The surface this nanobody covers on the osmotically inducible protein OsmC, from Bacteroidota, is mostly helical. It mixes methionine, leucine, valine and tyrosine with several lysines, an arginine and a few acidic side chains. All structures and binding changes described here come from computation, and none has been checked by experiment.

Target sequence: MRVTTTFKDDYEFQSVNEEGNVLDIDMYSADKKKHMSPTQLLLSSLAACASVDLVQMLKKRKKTVNGLTVVTDGTRRDKHPRGFTHITLTFTVDSPDVTEGEFEKMGHLAATKYCSVAGTLSAEVDHKFIVNRA

Starting nanobody: QVQLQESGGGLVQPGGSLRLSCAASGSDSDFDDMGWYRQTPGNQRELVATIDIFGDADYADSLKGRFTISRENAENTVYLQMNSLKPEDTAIYYCKYDEYLHFGREEDYWGQGTQVTVSS

A model of the two together, with the target as the first chain:
């Protein structure tokens, strides 16, 4: 697996995968940001990786999924390198037919056993699971 | 590789009962389905019952009320309680294990089969 990242200008970079898919990255301050920063991409990749199998598990159990949202909060250490020490994933599913117990069990499996991004990180990862009846 | 060990078959009189069991080993999955199928000579295997890790069971319509599937997750074992057995229940009963891999991909494993014979 290979991703090529190229310097564009100032605080701007572009990544391209082997298939030619493009992702823009910048590290500008909030008032100038146009793209996600590297640390924001790390949180996004964790959330998406954990969610892939969760959606597939819900489909296998024939549950109705009207929506799924993941909020990812990261805490960084104060000293360099300022990596994440703790990350909290909060999953909210909009579903009329999945129980809280089912969602929590499937969500925990998807976010731990079946999540390669979580398995690569040294940060402690916590999970919360919320069912909204849609 | 997943291995399935079936037991509990045999000869029984009409109206009798049997309990089949199937123990699975060699899987790394924690999100699997287990079930029972049966086959008579000259016919395809037909569904009897399935059960997921939550204990939710699904049955062939003609068998509801007579057969009960259950599972013991700690021992990765599925059971089929068969009551009020009829001669038409005579078949080879196969355990099926559906192993979840990742990204919706699954692998199916079958037991060797256990004979159930219902006759006077």

Residues are numbered sequentially along each chain, not by an antibody scheme. Each step makes substitutions in the binder's recognition loops, CDR1 to CDR3, starting from the best design so far, the incumbent.

Q: Binder Asp52 in CDR2 forms a salt bridge with target Arg61, and Asp98 in CDR3 forms one with target Lys60. What does Asp52→Gly + Asp98→Leu do?

A: The variant is predicted to bind better and becomes the incumbent. Both new residues only graze the target, but binder Asp56 now pairs with Arg61 and escapes the like charge of target Glu102, while binder Asp58 pairs with target Lys62. Glycine may let CDR2 settle into a better arrangement of charges.

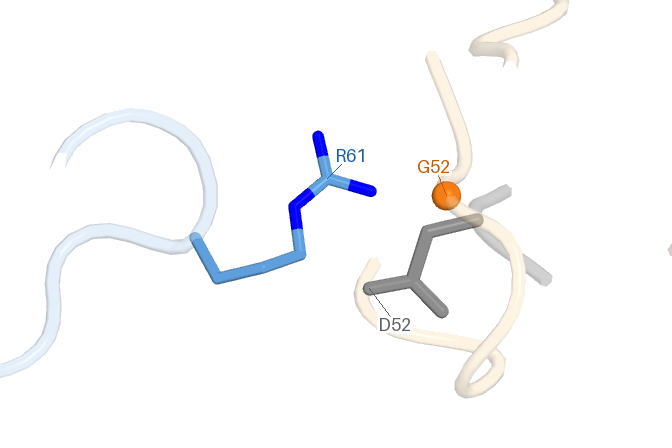
Asp52→Gly beside target Arg61, with the old side chain in gray, the new residue in orange and the target in blue. In every panel, a dashed line is a polar contact in that particular model; only those that persist from model to model count as bonds in the text.

Q: In CDR3, Leu98 grazes target Lys60, Phe103 rests on target Val52 and Asp53, and Glu107 has no lasting contact. How does Leu98→Asn + Phe103→Ala + Glu107→Ile fare?

A: It ranks higher, and all three substitutions carry forward. Asn98 hydrogen-bonds to Lys60, and Ala103 keeps the backbone hydrogen bond to Asp53. A polar partner plausibly suits lysine better than leucine does, though no single substitution can take the credit.

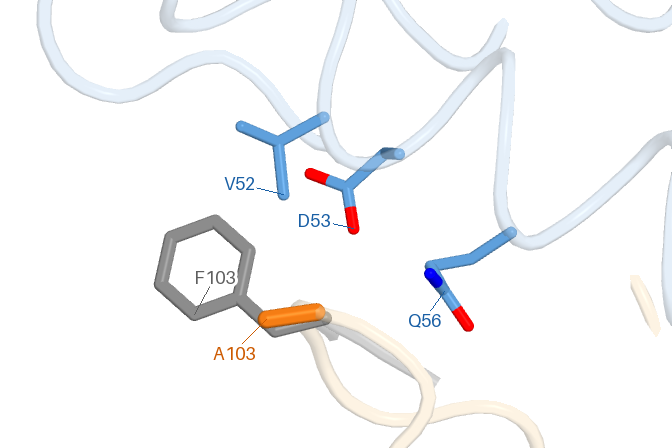
Phe103→Ala with target Val52, Asp53 and Gln56.

Q: Phe31 in CDR1 lies against target Met57, Lys60, Arg61, Met106 and Leu109, while Leu101 in CDR3 brushes target Tyr114. What follows from Phe31→His + Leu101→Ser?

A: The design ranks far lower, with no reliable placement on the target. The smaller, more polar histidine probably suits this oily patch poorly.

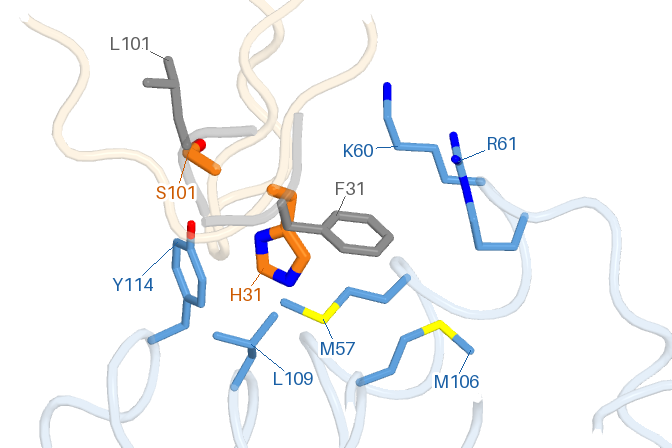
Phe31→His + Leu101→Ser laid onto the incumbent's pose, with target Met57, Met106, Leu109 and Tyr114.

Q: Ser29 in CDR1 hydrogen-bonds to target Tyr114, Gly52 skims target Arg61, and Glu106 in CDR3 pairs with target Lys60. What about Ser29→Gln + Gly52→Tyr + Glu106→Gln?

A: The modelled interaction gets much weaker. Gln29 keeps the hydrogen bond and Tyr52 leans on Arg61, but neutral Gln106 loses its salt bridge, as does binder Asp58. Lost charge pairing, perhaps with crowding in CDR2, likely outweighs the added packing.

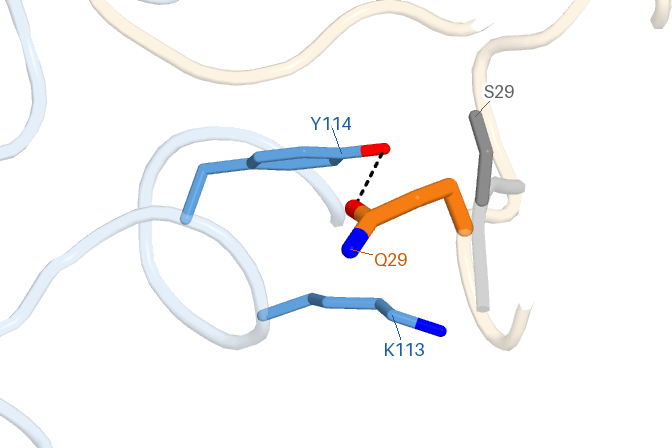
Ser29→Gln with target Lys113 and Tyr114.

Q: Phe54 in CDR2 covers target Arg61, Glu102, Lys105 and Met106. Tyr100 in CDR3 hydrogen-bonds to target Asp53 and touches target Met57 and Tyr114, the partner of binder Ser29. Where does Ser29→Arg + Phe54→His + Tyr100→Arg land?

A: It ranks far below the incumbent, and its binding geometry is uncertain. Replacing two large aromatic side chains while adding positive charge near a lysine-rich surface could both hurt.

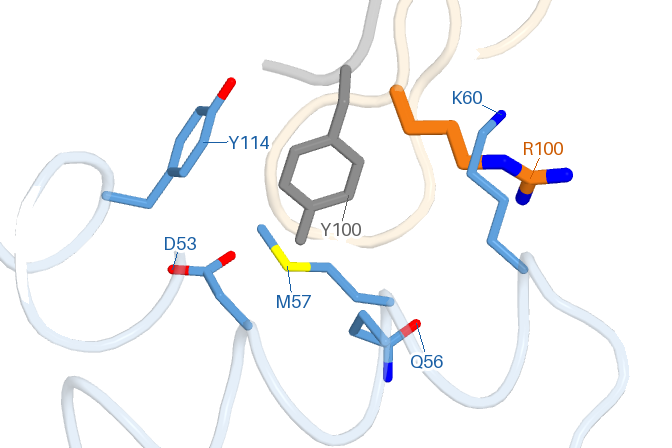
Tyr100→Arg laid onto the incumbent's pose, with target Asp53, Met57, Lys60 and Tyr114.

Q: Asp28 in CDR1 holds target Lys113 by a salt bridge and a backbone hydrogen bond, and binder Phe31 and Phe54 share target Met106. What comes of Asp28→Glu + Phe31→Leu + Phe54→Ile?

A: Predicted binding is far worse, and no dependable pose emerges. Charge and hydrophobic character are preserved, which suggests that shape and reach matter too.

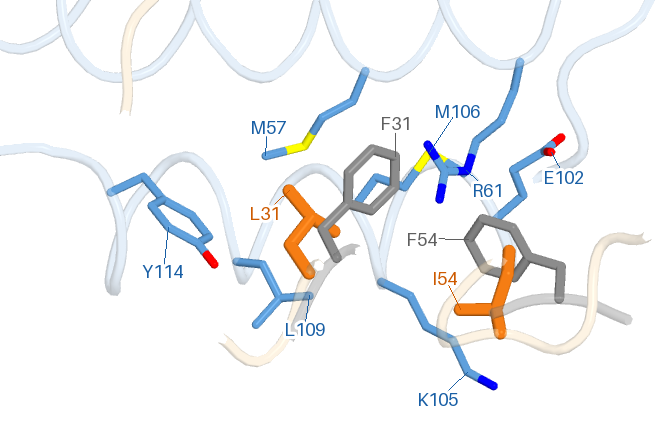
Phe31→Leu + Phe54→Ile with target Met57, Arg61, Lys105, Met106 and Leu109.

Q: Asp33 in CDR1 bridges target Lys60 and Arg61, and binder Asp58 pairs with target Lys62. What is the effect of Asp33→Asn + Asp58→Arg?

A: This variant ranks much lower and cannot be placed with confidence. Neutralizing one acid and reversing the charge of another presumably spoils the match to this basic stretch.

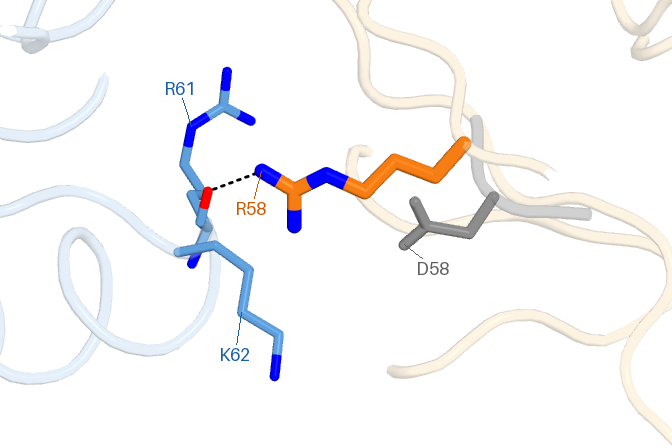
Asp58→Arg with target Arg61 and Lys62.

Q: Binder Phe31 and Phe54 both press against target Arg61 and Met106. How does Phe31→Gly + Phe54→Met compare?

A: It is predicted to bind far worse, with no trustworthy structure. Glycine likely leaves a cavity, and flexible methionine may be a poor stand-in for a flat ring.

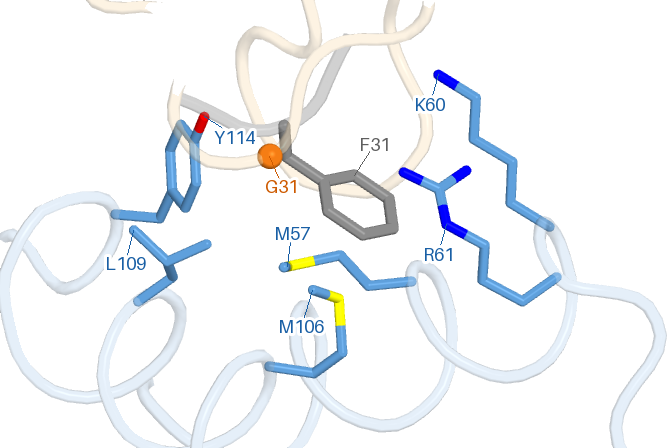
Phe31→Gly with target Met57, Arg61, Met106 and Leu109.

Q: Binder Ser29, Tyr100 and Glu106 make polar contacts with target Tyr114, Asp53 and Lys60, respectively. What happens with Ser29→Asn + Tyr100→Phe + Glu106→Asp?

A: The modelled interaction gets weaker. Asn29 keeps its hydrogen bond and Phe100 still packs, now also on target Gln56, but lacks the hydroxyl that bonds to Asp53. The shorter Asp106 keeps its salt bridge but loses its packing. Either loss could explain the drop.

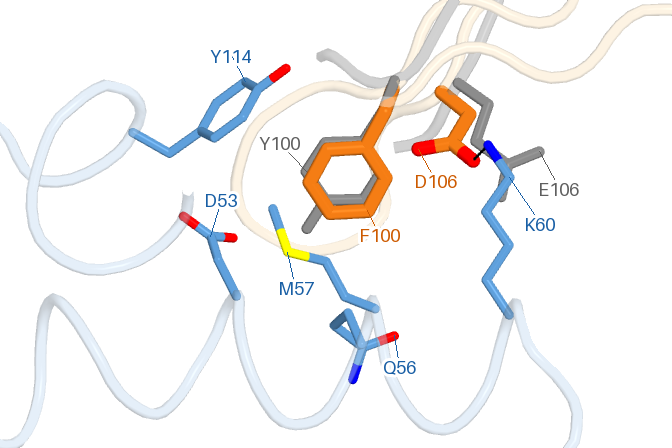
Tyr100→Phe + Glu106→Asp with target Asp53, Gln56, Met57, Lys60 and Tyr114.

Q: Binder Asp33 pairs with target Lys60 and Arg61, and binder Gly52 just reaches that arginine. What does Asp33→Asn + Gly52→Asp bring?

A: The design ranks far lower, its pose unresolved. Net charge is unchanged, so the location of the acid seems to matter.

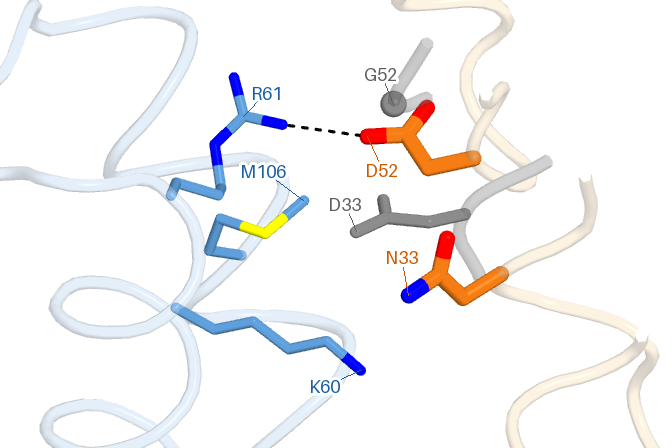
Asp33→Asn + Gly52→Asp with target Lys60, Arg61 and Met106.

Q: Binder Phe31 sits on the patch around target Met57, Asn98 bonds to target Lys60, and Leu101 grazes target Tyr114. How does Phe31→Met + Asn98→Tyr + Leu101→Ile do?

A: It is predicted to bind much worse. Met31 still reaches the hydrophobic residues but not target Lys60 or Arg61, Tyr98 finds no stable partner, and Ile101 remains marginal. Binder Asp30 and Ile53 also lose contacts, suggesting that the disturbance spreads.

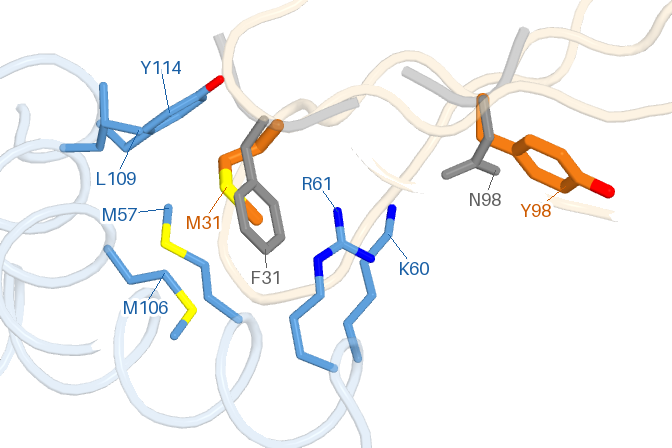
Phe31→Met + Asn98→Tyr with target Met57, Lys60, Arg61, Met106 and Leu109.

Q: Binder Asp33 and Phe54 both engage target Arg61, while Leu101 lies at the edge of target Tyr114. What results from Asp33→Glu + Phe54→His + Leu101→Tyr?

A: The variant ranks far lower and yields no credible pose. A longer acid or a more polar ring might fit badly, but there are no contacts to tell which.

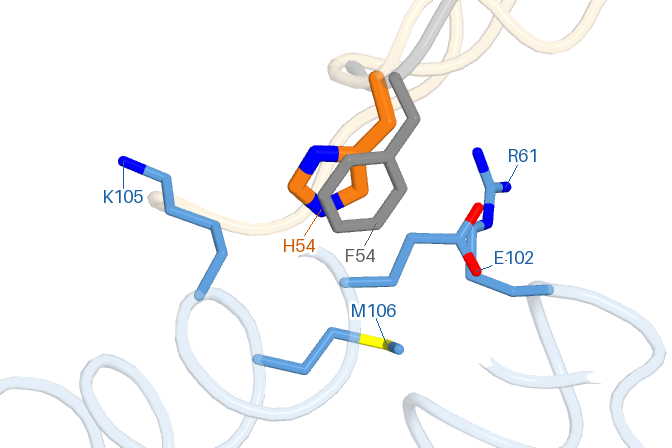
Phe54→His laid onto the incumbent's pose, with target Arg61, Glu102, Lys105 and Met106.

Q: Asp30 in CDR1 touches target Leu109, pairs with Lys113 and makes a backbone hydrogen bond to Tyr114. Binder Asp33 pairs with target Lys60 and Arg61. What about Asp30→Gly + Asp33→Arg?

A: The modelled interaction weakens sharply. Gly30 makes only glancing contact and Arg33 none that lasts. The salt bridges of both acids are gone, and the basic surface probably repels the arginine.

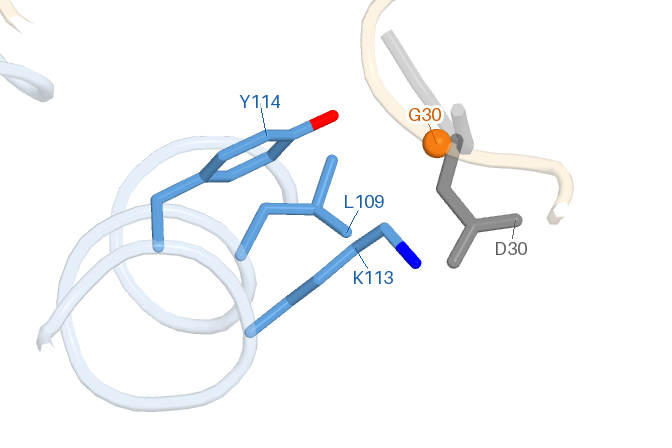
Asp30→Gly with target Leu109, Lys113 and Tyr114.

Q: Binder Phe54 lies against target Lys105 and Met106. In CDR3, Ala103 has a backbone bond to target Asp53, and Gly104 skims target Asp53 and Gln56. How does Phe54→Trp + Ala103→Lys + Gly104→Gln turn out?

A: Binding is predicted to be far worse, and the placement is unreliable. All three residues grow, so crowding is a plausible cause, as is the added positive charge.

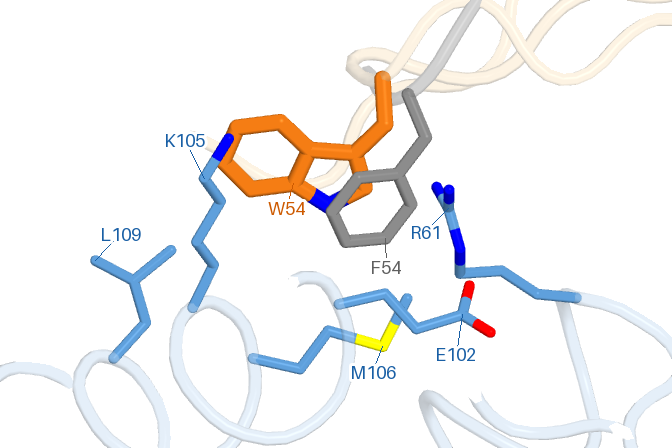
Phe54→Trp with target Arg61, Glu102, Lys105, Met106 and Leu109.

Q: Binder Tyr100 spans target Asp53, Met57 and Tyr114, and binder Gly104 lightly meets Asp53. Where does Tyr100→Glu + Gly104→Arg rank?

A: It ranks much lower, without a well-defined complex. Glutamate removes the ring and would put a negative charge beside Asp53, while arginine may not fit where glycine does.

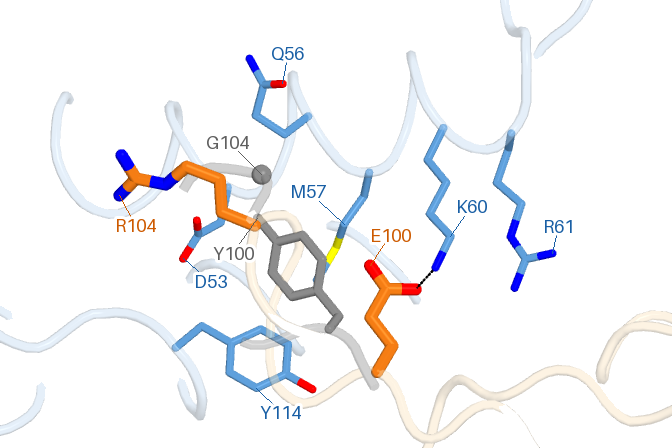
Tyr100→Glu + Gly104→Arg with target Asp53, Gln56, Met57, Lys60 and Tyr114.

Q: Binder Asp28 and Asp30 both pair with target Lys113, and Leu101 brushes target Tyr114. What does Asp28→Asn + Asp30→Tyr + Leu101→Tyr do?

A: This design is predicted to bind worse. Asn28 loses steady contact, Tyr30 rests on Lys113 and Tyr114, and Tyr101 stays peripheral. Binder Ile53 and Phe54 also shed some contacts. The new packing apparently does not repay these losses and the missing salt bridges.

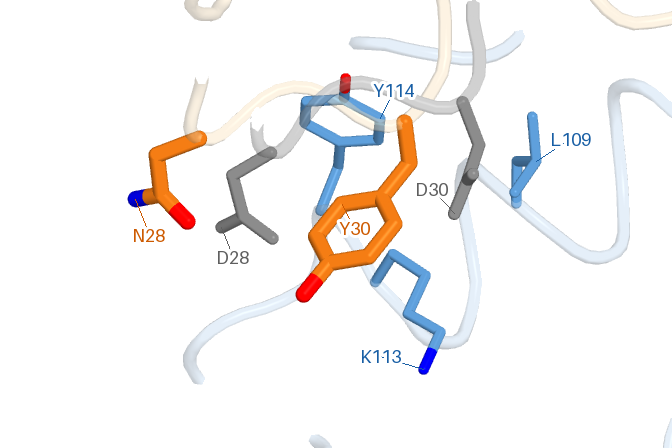
Asp28→Asn + Asp30→Tyr with target Leu109, Lys113 and Tyr114.

The best design overall is the incumbent from the second step, carrying Asp52→Gly + Asp98→Asn + Phe103→Ala + Glu107→Ile. It is predicted to bind better than the start, with moderate confidence in its modelled interface.

Final nanobody: QVQLQESGGGLVQPGGSLRLSCAASGSDSDFDDMGWYRQTPGNQRELVATIGIFGDADYADSLKGRFTISRENAENTVYLQMNSLKPEDTAIYYCKYNEYLHAGREIDYWGQGTQVTVSS

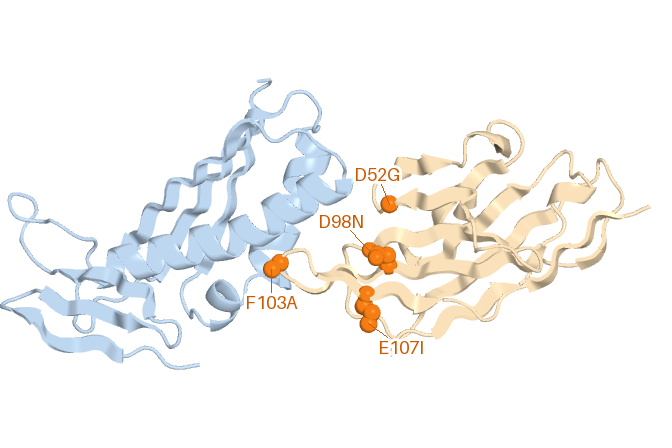
The final complex, with the target pale blue, the binder pale orange and side chains that differ from the start as orange spheres.

Since every step changes several residues, the preferences of individual positions are inferences. The predictions favor an aromatic core: binder Phe31 and Phe54 on the patch around target Met106, and binder Tyr100 with its ring on target Met57 and Tyr114 and its hydroxyl toward target Asp53.

Around that core they favor well-placed acids. Binder Asp28 and Asp30 meet target Lys113, while binder Asp33, Asp56, Asp58 and Glu106 serve the target's run of Lys60, Arg61 and Lys62. Not every nearby position needs a charge or a ring, as the preferred binder has tiny Gly52, neutral polar Asn98 and small Ala103. The predictions argue against reshaping the core aromatics, even conservatively, neutralizing the acids that remain paired, adding bulk at binder position 52, or bringing positive charge to this already basic surface.